Refining a Minibinder Against a PRC-Barrel Protein

The starting design is a 70-residue minibinder that lays one strand along an edge strand of its target and rests a helix beside the junction. The target is a PRC-barrel domain-containing protein from Ermolyevavirinae, possibly a single domain of it. All structures and outcomes here are predicted rather than measured, and real binding may differ.

Target sequence: MNKFKCVASSIRPDRNGNAFTLESIKKFENLEKPILVNYDQSRVVGRVTDAEVVDGKLIVSGELVVDITDLFVAPSFRSIDAYVEPDSDTLVHTNIEVMSYGLTTSHSDYEATPVEFLKED

Starting binder sequence: PTKEEILRAARKREKVYIEDGVEIHELKVTIRNENYGTTMTIYARSEDSLMRVVDRLADIYLPDYEVIIH

A model of the two together, with the target as the first chain:
């Protein structure tokens, strides 16, 4: 297993017109969740073992079975309640259910960073 | 459902209140994901913004997407 760290998401509106409130994104904190390919529960490729929101950014770390760079770990969630920002048409998710994470080559969040693999030395 | 049907339903469920001396009409629409049986409630203060967002979501999630009319 390869240890990694990255920024998974943030409260900044993303490329798809979605945003989290601080309250909703904090629901990812202190939860350990699998990392999936194509959001398929049978295709587990790692785990997020630590998640913390710092300055409106969801910072995650954990383990992956791969060591390939230029990949992103993105949050997966179900939205229960959201409001529409009238000036921007941003859908702001205020109440969510945390599901998992996905390993992806594309990222919607402007603050997301590629996985950084950590040395154990 | 049509835009007119969606807006008519959203207006029937609206919440009206005063914010900083301004009357606010908060519209409400519920969206269902047919594959999972889950729902999301969307709140909006603008009919045009609500419909643009609903149309965006429909484009992303077809055919698994349904606007619920109450």
């Amino acid at each position: 297993m390869n240890k990694f760290k990255c920024v998974a998401s943030s409260i900044r509106p993303d490329r798809n017109g979605n945003a989290f409130t601080l309250e909703s994104i904090k629901k990812f904190e202190n939860l350990e969740k699998p990392i999936l390919v194509n959001y398929d529960q049978s295709r587990v490729v790692g785990r997020v073992t630590d998640a913390e929101v710092v300055d409106g950014k969801l910072i995650v770390s954990g383990e992956l079975v791969v060591d390939i760079t230029d990949l992103f770990v993105a949050p997966s969630f179900r939205s229960i309640d959201a409001y529409v920002e009238p000036d921007s048409d941003t859908l702001v998710h205020t109440n969510i259910e945390v599901m998992s994470y996905g390993l992806t080559t594309s990222h919607s969040d402007y603050e997301a960073t590629p996985v950084e693999f950590l040395k154990e030395d | 459902p049509t835009k007119e049907e969606i807006l008519r339903a959203a207006r029937k469920r609206e919440k009206v209140y005063i914010e900083d001396g301004v009357e606010i009409h908060e519209l409400k629409v519920t969206i269902r994901n047919e594959n999972y049986g889950t729902t999301m409630t969307i709140y909006a203060r603008s009919e045009d913004s609500l419909m643009r967002v609903v149309d965006r979501l429909a484009d992303i999630y077809l055919p698994d997407y349904e606007v619920i009319i109450h």

On the binder's third strand, Thr41 and Tyr43 form backbone hydrogen bonds with target Ile80, Ala82 and Val84. Along the same strand, Thr38 lies against target Arg78, Met40 against target Ser79 and Leu91, Ile42 against that same leucine, and Ala44 against target Val84. From the binder's second helix, Val53 and Leu57 also cover target Leu91, while binder Ser49, Arg52 and Arg56 make polar contacts with target Asp89. Each round makes replacements in the incumbent, the best design so far.

Round 1 makes Ile42Ala/Ala44Ile/Arg56Trp, and the variant scores far below the starting design. No reliable bound arrangement emerges. The replacements shrink the side chain over target Leu91, enlarge the one against target Val84, and remove an arginine that hydrogen-bonds to the backbone of target Gly17 and Asp89. Any of these could be responsible.

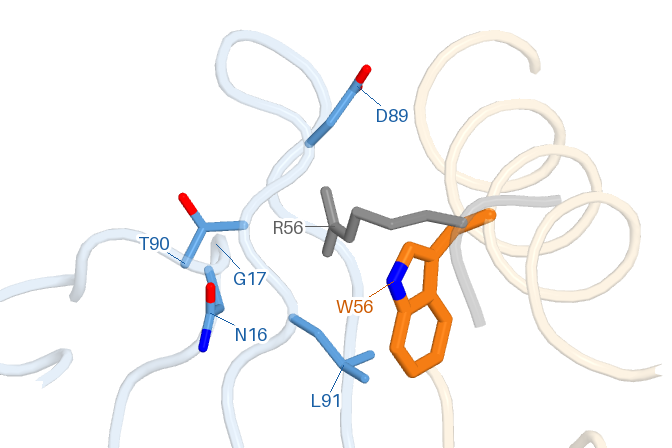
Binder Arg56Trp laid onto the earlier pose, with the old side chain gray, the new one orange, and target residues including Gly17 and Asp89 blue. The close-ups each come from a single predicted structure, whose polar contacts are dashed; some don't hold up in repeat predictions, and the text doesn't count them.

Round 2 tries Thr41Ser, which scores about level with the incumbent and is not kept. Serine preserves the hydrogen bonds to target Ile80 and Ala82, as expected for bonds made by the main chain, and binder Arg45 comes to touch target Tyr83. The threonine methyl group appears dispensable.

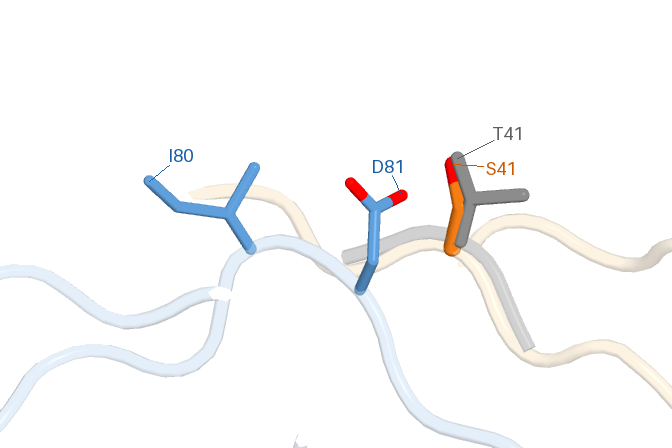
Binder Thr41Ser beside target Ile80 and Asp81.

In round 3, Ile42Leu/Ser46Asp/Arg56Met is predicted to bind far worse, and the binder cannot be placed with confidence. Leucine reshapes the side chain facing target Leu91, and aspartate adds charge to a binder loop position that had no steady contact. Methionine is long and flexible like arginine but cannot donate its hydrogen bonds. Binder position 56 is again a suspect, though the combination prevents a verdict.

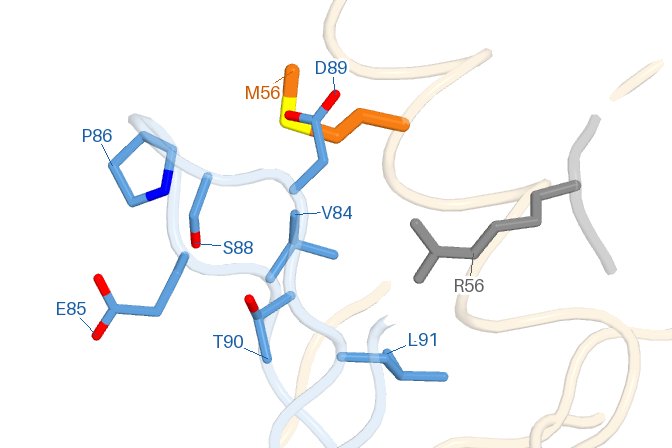
Binder Arg56Met laid onto the earlier pose, near target Asp89, Thr90 and Leu91.

Round 4 introduces Thr38Asn/Tyr43Lys/Pro63Asp, which scores above the starting design and becomes the incumbent. Binder Asn38 lies against target Arg78 as threonine did, and binder loop position 63 stays off the interface. Binder Lys43 keeps the strand pairing and the contact with target Tyr83, but gives up tyrosine's hydrogen bond and packing with target Asp81. A positive charge near that aspartate may be favorable, although no salt bridge appears and the gain cannot be assigned to one replacement.

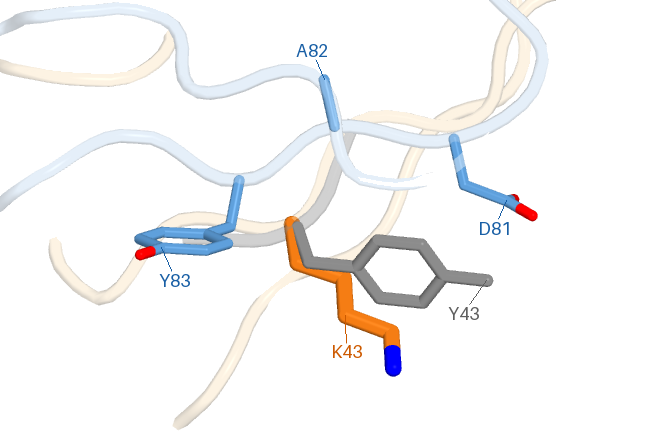
Binder Tyr43Lys beside target Asp81, Ala82 and Tyr83.

Round 5 makes Glu34Leu/Arg45Tyr; the pair is predicted to bind better, and both are carried forward. Each sits in a binder loop, where neither original residue had a lasting target contact. Binder Leu34 still has none, but binder Tyr45 settles against target Tyr83 and Pro86, whose rings are good partners for an aromatic side chain. This packing plausibly contributes, even as binder Ile42 leaves target Leu91 and binder Ser49 loses its hydrogen bond to target Asp89.

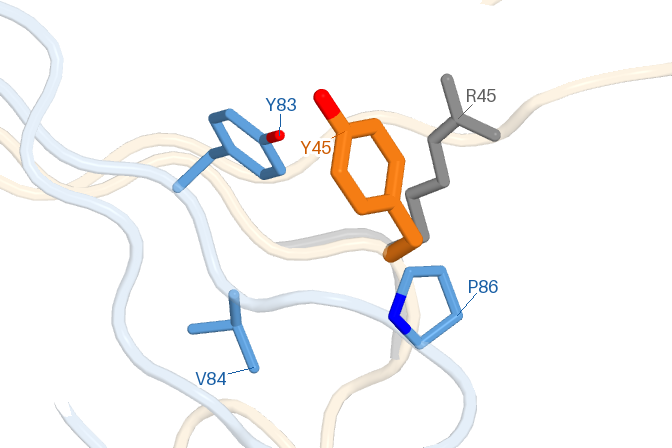
Binder Arg45Tyr with target Tyr83, Val84 and Pro86.

Round 6 tests Leu57Tyr alone. It scores above the incumbent and takes its place. Tyrosine covers target Leu91 as leucine did, and the new contacts appear farther along the helix: binder Ile60 meets target Asn16, and binder Tyr61 hydrogen-bonds to target Asn16 and Asn18. The larger ring may seat the helix so that its end reaches these asparagines. That apparently outweighs two lost contacts, binder Met40 with target Leu91 and binder Tyr45 with target Tyr83.

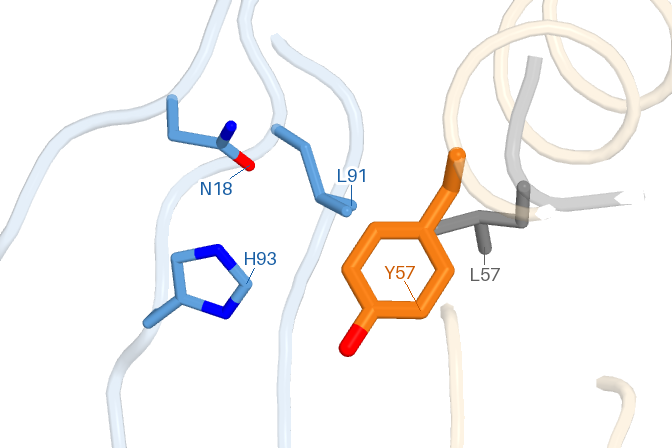
Binder Leu57Tyr among target Asn18, Leu91 and His93.

With Val53Gly/Tyr57Gln, round 7 scores far below the new incumbent. The valine had fitted against target Val84, Asp89 and Leu91, whereas glycine and glutamine only graze the surface, and binder Ile60 and Tyr61 let go of the target asparagines. Both replacements strip nonpolar bulk from over target Leu91, a likely cost, and glycine may also weaken the helix.

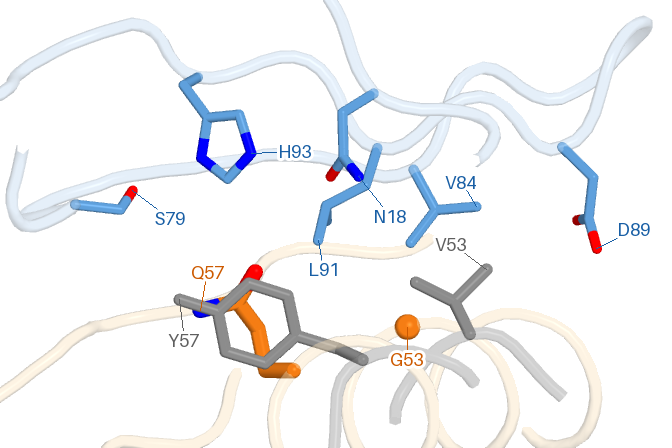
Binder Val53Gly/Tyr57Gln facing target Ser79, Val84, Leu91 and His93.

Round 8 makes the single replacement Arg56Glu, which is predicted to bind far worse and yields no dependable complex. In the incumbent, this arginine donates hydrogen bonds to the backbone of target Asn16, Gly17 and Asp89, bridging two separate stretches of the chain. Glutamate cannot donate to carbonyl oxygens and brings negative charge near target Asp89. Here a change at binder position 56 is enough by itself to undo the modelled interface.

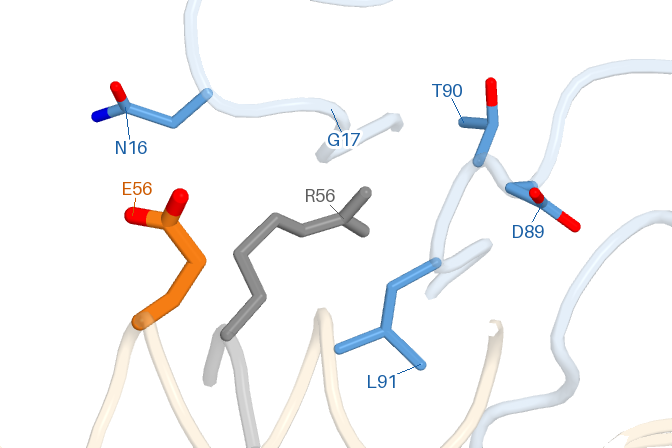
Binder Arg56Glu near target Asn16, Gly17 and Asp89.

In round 9, Met40Ile/Ile69Asn scores about the same as the incumbent, which stays. Binder Ile40 takes over methionine's contact with target Ser79, and binder position 69 is away from the interface. Binder Ile42 regains target Leu91 while binder Tyr61 loses its bond to target Asn16, changes that may offset each other.

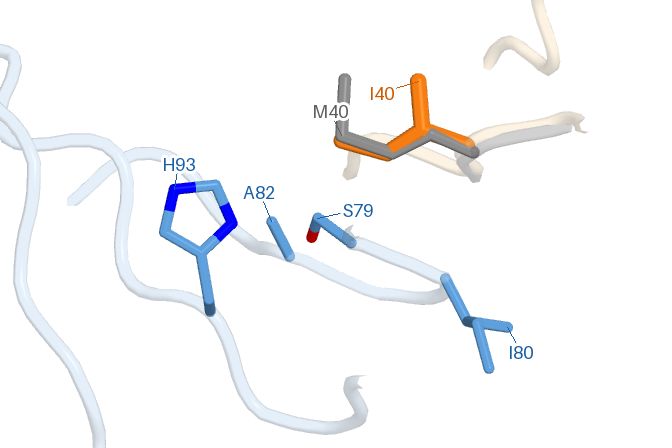
Binder Met40Ile beside target Ser79, Ile80, Ala82 and His93.

Round 10 combines Thr41His/Arg56Leu and scores far below the incumbent, leaving the binder's placement uncertain. Leucine offers the target backbone none of arginine's hydrogen bonds, which could suffice as an explanation in light of round 8. Histidine also puts a ring on the paired strand, but its effect cannot be separated.

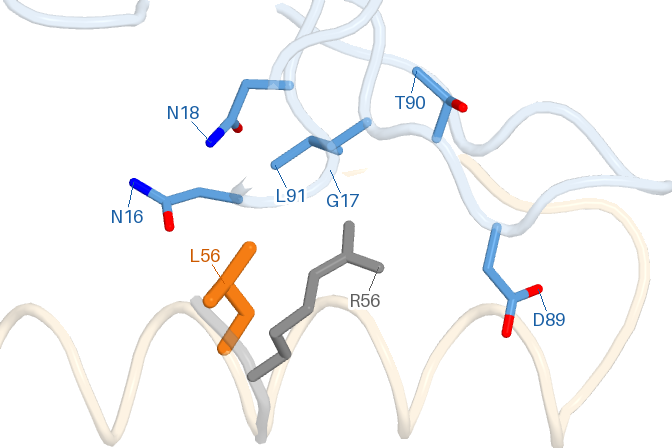
Binder Arg56Leu laid onto the earlier pose, near target Asn16, Gly17 and Asp89.

Round 11 makes Ser49Phe/Ile60Leu/Tyr61Gln, and predicted binding is far worse. No trustworthy arrangement is found, so only the old contacts offer clues. Binder Ser49 sat lightly against target Val84 and Asp89, where a phenyl ring may not fit. At the other end of the helix, the remaining replacements alter both side chains that reached target Asn16 in round 6.

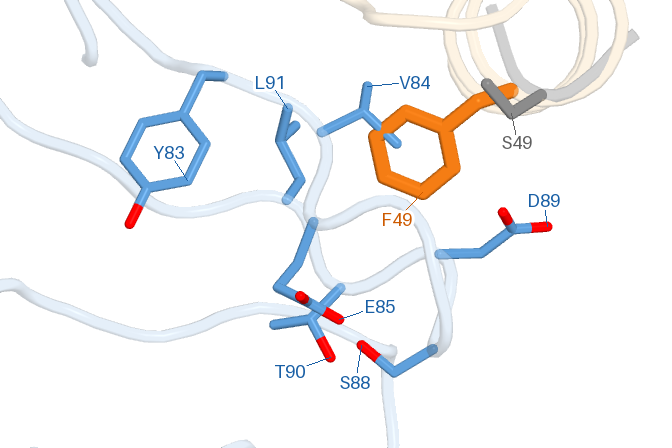
Binder Ser49Phe laid onto the earlier pose, near target Val84, Ser88 and Asp89.

Round 12 tries Pro1Met/Tyr57Leu, which scores far below the incumbent. The binder's first residue makes no steady contact in either form, so the reversal of round 6 is the probable cause. Leucine still touches target Leu91, but binder Tyr61 loses its hydrogen bond to target Asn16. Tyrosine seems to supply something beyond simple hydrophobic contact.

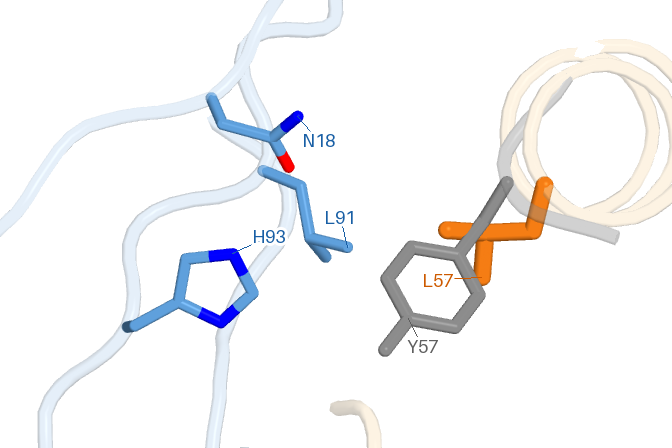
Binder Tyr57Leu among target Asn18, Leu91 and His93.

In round 13, Arg52His/Tyr57Arg is predicted to bind far worse. Histidine still touches target Asp89 but forfeits the salt bridge. Binder Arg57 keeps contact with target Leu91 and hydrogen-bonds to target Asn18 and the backbone of target Asn16 and Gly17. Meanwhile binder Arg56 loses its hold on that glycine, suggesting that the neighboring arginines compete for one site. New hydrogen bonds need not help when established ones are displaced.

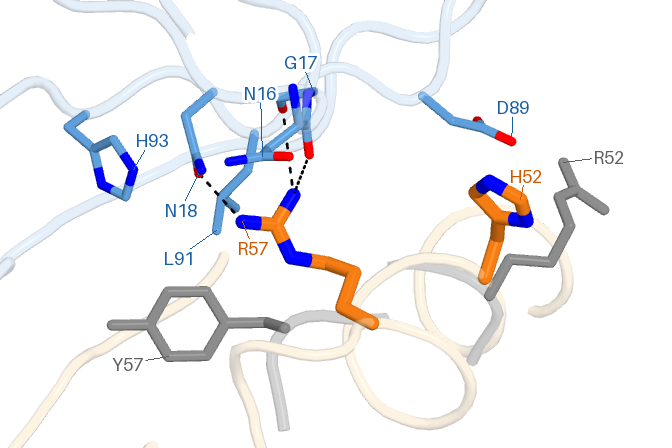
Binder Arg52His/Tyr57Arg with target Asn16, Gly17, Asn18, Asp89 and Leu91.

Round 14 introduces Arg13Asn/Met40Ile/Tyr61Lys and scores below the incumbent. Position 13, on the binder's first helix, is outside the interface, and binder Ile40 touches target Ser79 as it did in the neutral round 9. Suspicion therefore falls on binder Lys61, which makes neither of tyrosine's hydrogen bonds to target Asn16 and Asn18. Binder Ile60 also drifts off target Asn16.

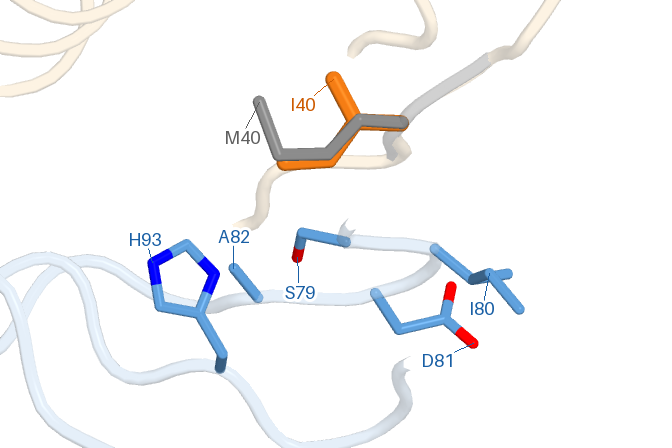
Binder Met40Ile near target Ser79, Ile80, Asp81 and His93.

Round 15 makes Glu23Pro/Lys43Tyr, and the result scores far below the incumbent. The binder shifts on the target, and its residue 43 loses the pairing with target Ala82 and Val84 and the contact with target Tyr83. Tyrosine paired well here in the starting design, which points toward the proline. Although it makes no target contact, it lacks a backbone amide hydrogen and may distort the binder's second strand and the sheet around it.

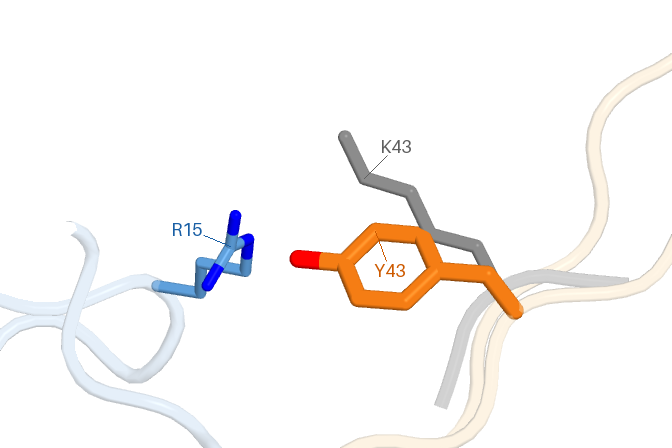
Binder Lys43Tyr near target Arg15, with the old binder laid onto the new pose.

For Asn38Gln/Met40Thr in round 16, predicted binding is worse. Glutamine stays against target Arg78, and threonine keeps the contact with target Ser79 while adding a hydrogen bond to its backbone. Binder Tyr61 loses its bond to target Asn16, but that also happened without net cost in round 9. The contacts do not clearly explain the decline.

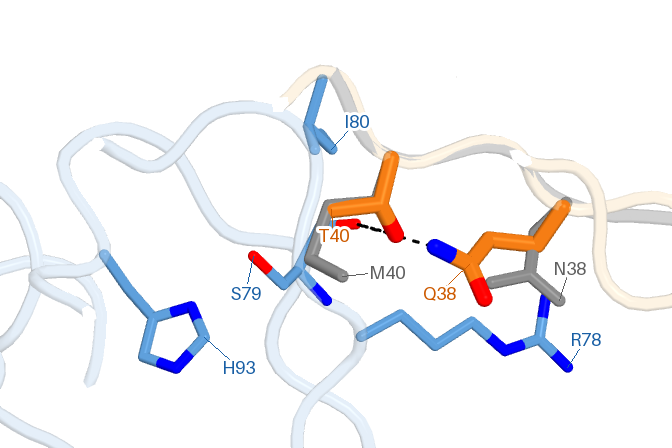
Binder Asn38Gln/Met40Thr beside target Arg78, Ser79, Ile80 and His93.

Round 17 tests Thr41Phe, which scores far below the incumbent. The backbone bonds to target Ile80 and Ala82 survive, and some contacts are gained elsewhere, though binder Tyr61 again releases target Asn16. These changes hardly account for so large a drop. Since serine was tolerated, this strand position may prefer a small polar side chain to a bulky nonpolar ring.

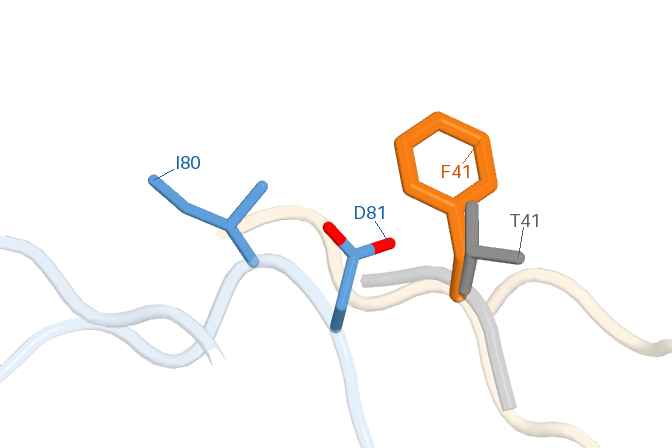
Binder Thr41Phe beside target Ile80 and Asp81.

Round 18 makes Asn38Trp, and the variant is predicted to bind far worse. The indole lies against target Arg78 and reaches target Met99, yet binder Ile60 and Tyr61 lose their contacts with the target asparagines. Accommodating the large ring may tilt the binder, buying local packing at the expense of the helix end.

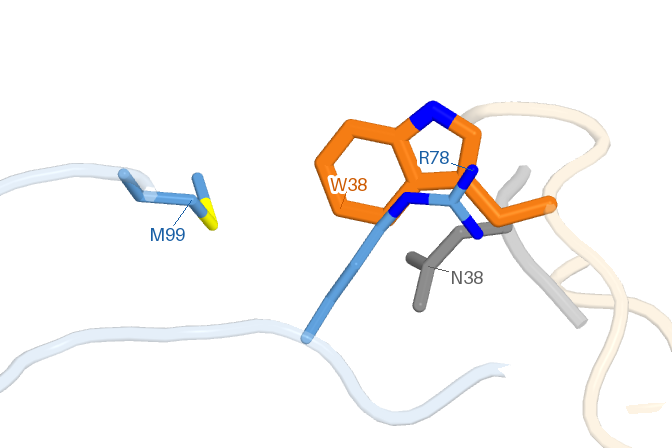
Binder Asn38Trp with target Arg78 and Met99.

In round 19, Val22Lys/His70Gln scores about even with the incumbent and is not adopted. One replacement is on the binder's second strand and the other at its C terminus. Neither position engages the target before or after, consistent with the lack of effect.

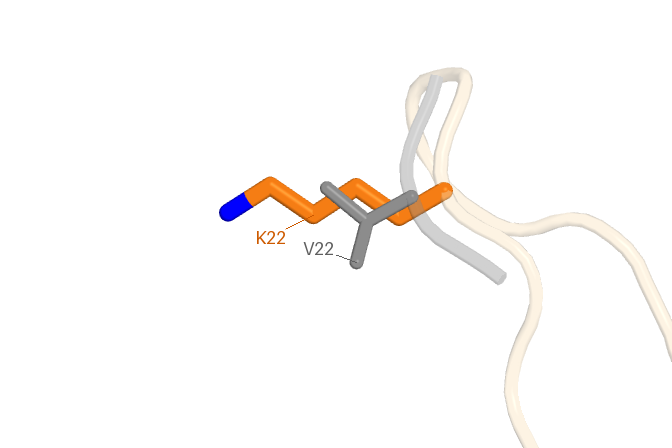
Binder Val22Lys, with no target residue close enough to be drawn.

The best design overall is the incumbent from round 6, carrying Glu34Leu/Thr38Asn/Tyr43Lys/Arg45Tyr/Leu57Tyr/Pro63Asp. It is predicted to bind far better than the starting design, and its interface is modelled with confidence.

Final binder sequence: PTKEEILRAARKREKVYIEDGVEIHELKVTIRNLNYGNTMTIKAYSEDSLMRVVDRYADIYLDDYEVIIH

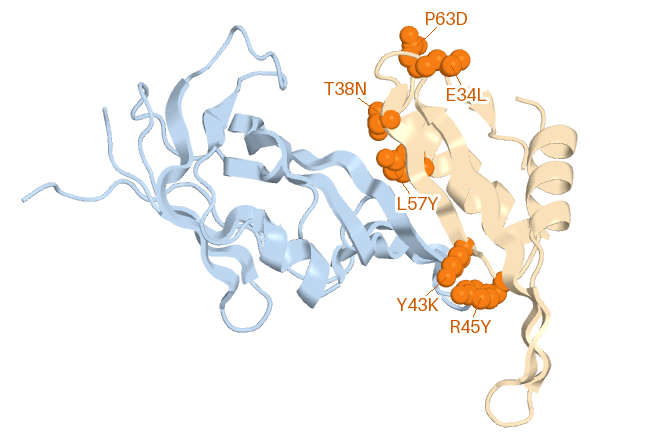
The whole final complex, with the target pale blue, the binder pale orange, and side chains that differ from the start as orange spheres.

For this target, the predictions favor a binder strand that pairs through positions 41 and 43 with the backbone of target Ile80, Ala82 and Val84. Along that strand they favor threonine or serine at 41, a modest side chain such as asparagine at 38, and methionine or isoleucine at 40. Binder Lys43 beside target Tyr83 and binder Tyr45 against target Pro86 belong to the best design, though neither was tested alone.

On the binder helix, the clearest preferences are for Arg56, donating hydrogen bonds to the backbone of target Asn16, Gly17 and Asp89, and for Tyr57 over target Leu91. Combined replacements also support keeping binder Val53 on the nonpolar patch, binder Arg52 paired with target Asp89, and binder Ile60 and Tyr61 at the target asparagines. The predictions disfavor replacing binder Arg56 or putting large aromatic rings at binder positions 38 and 41. Less certainly, they argue against bulk at binder position 49, glycine in the contact helix and proline in the supporting sheet.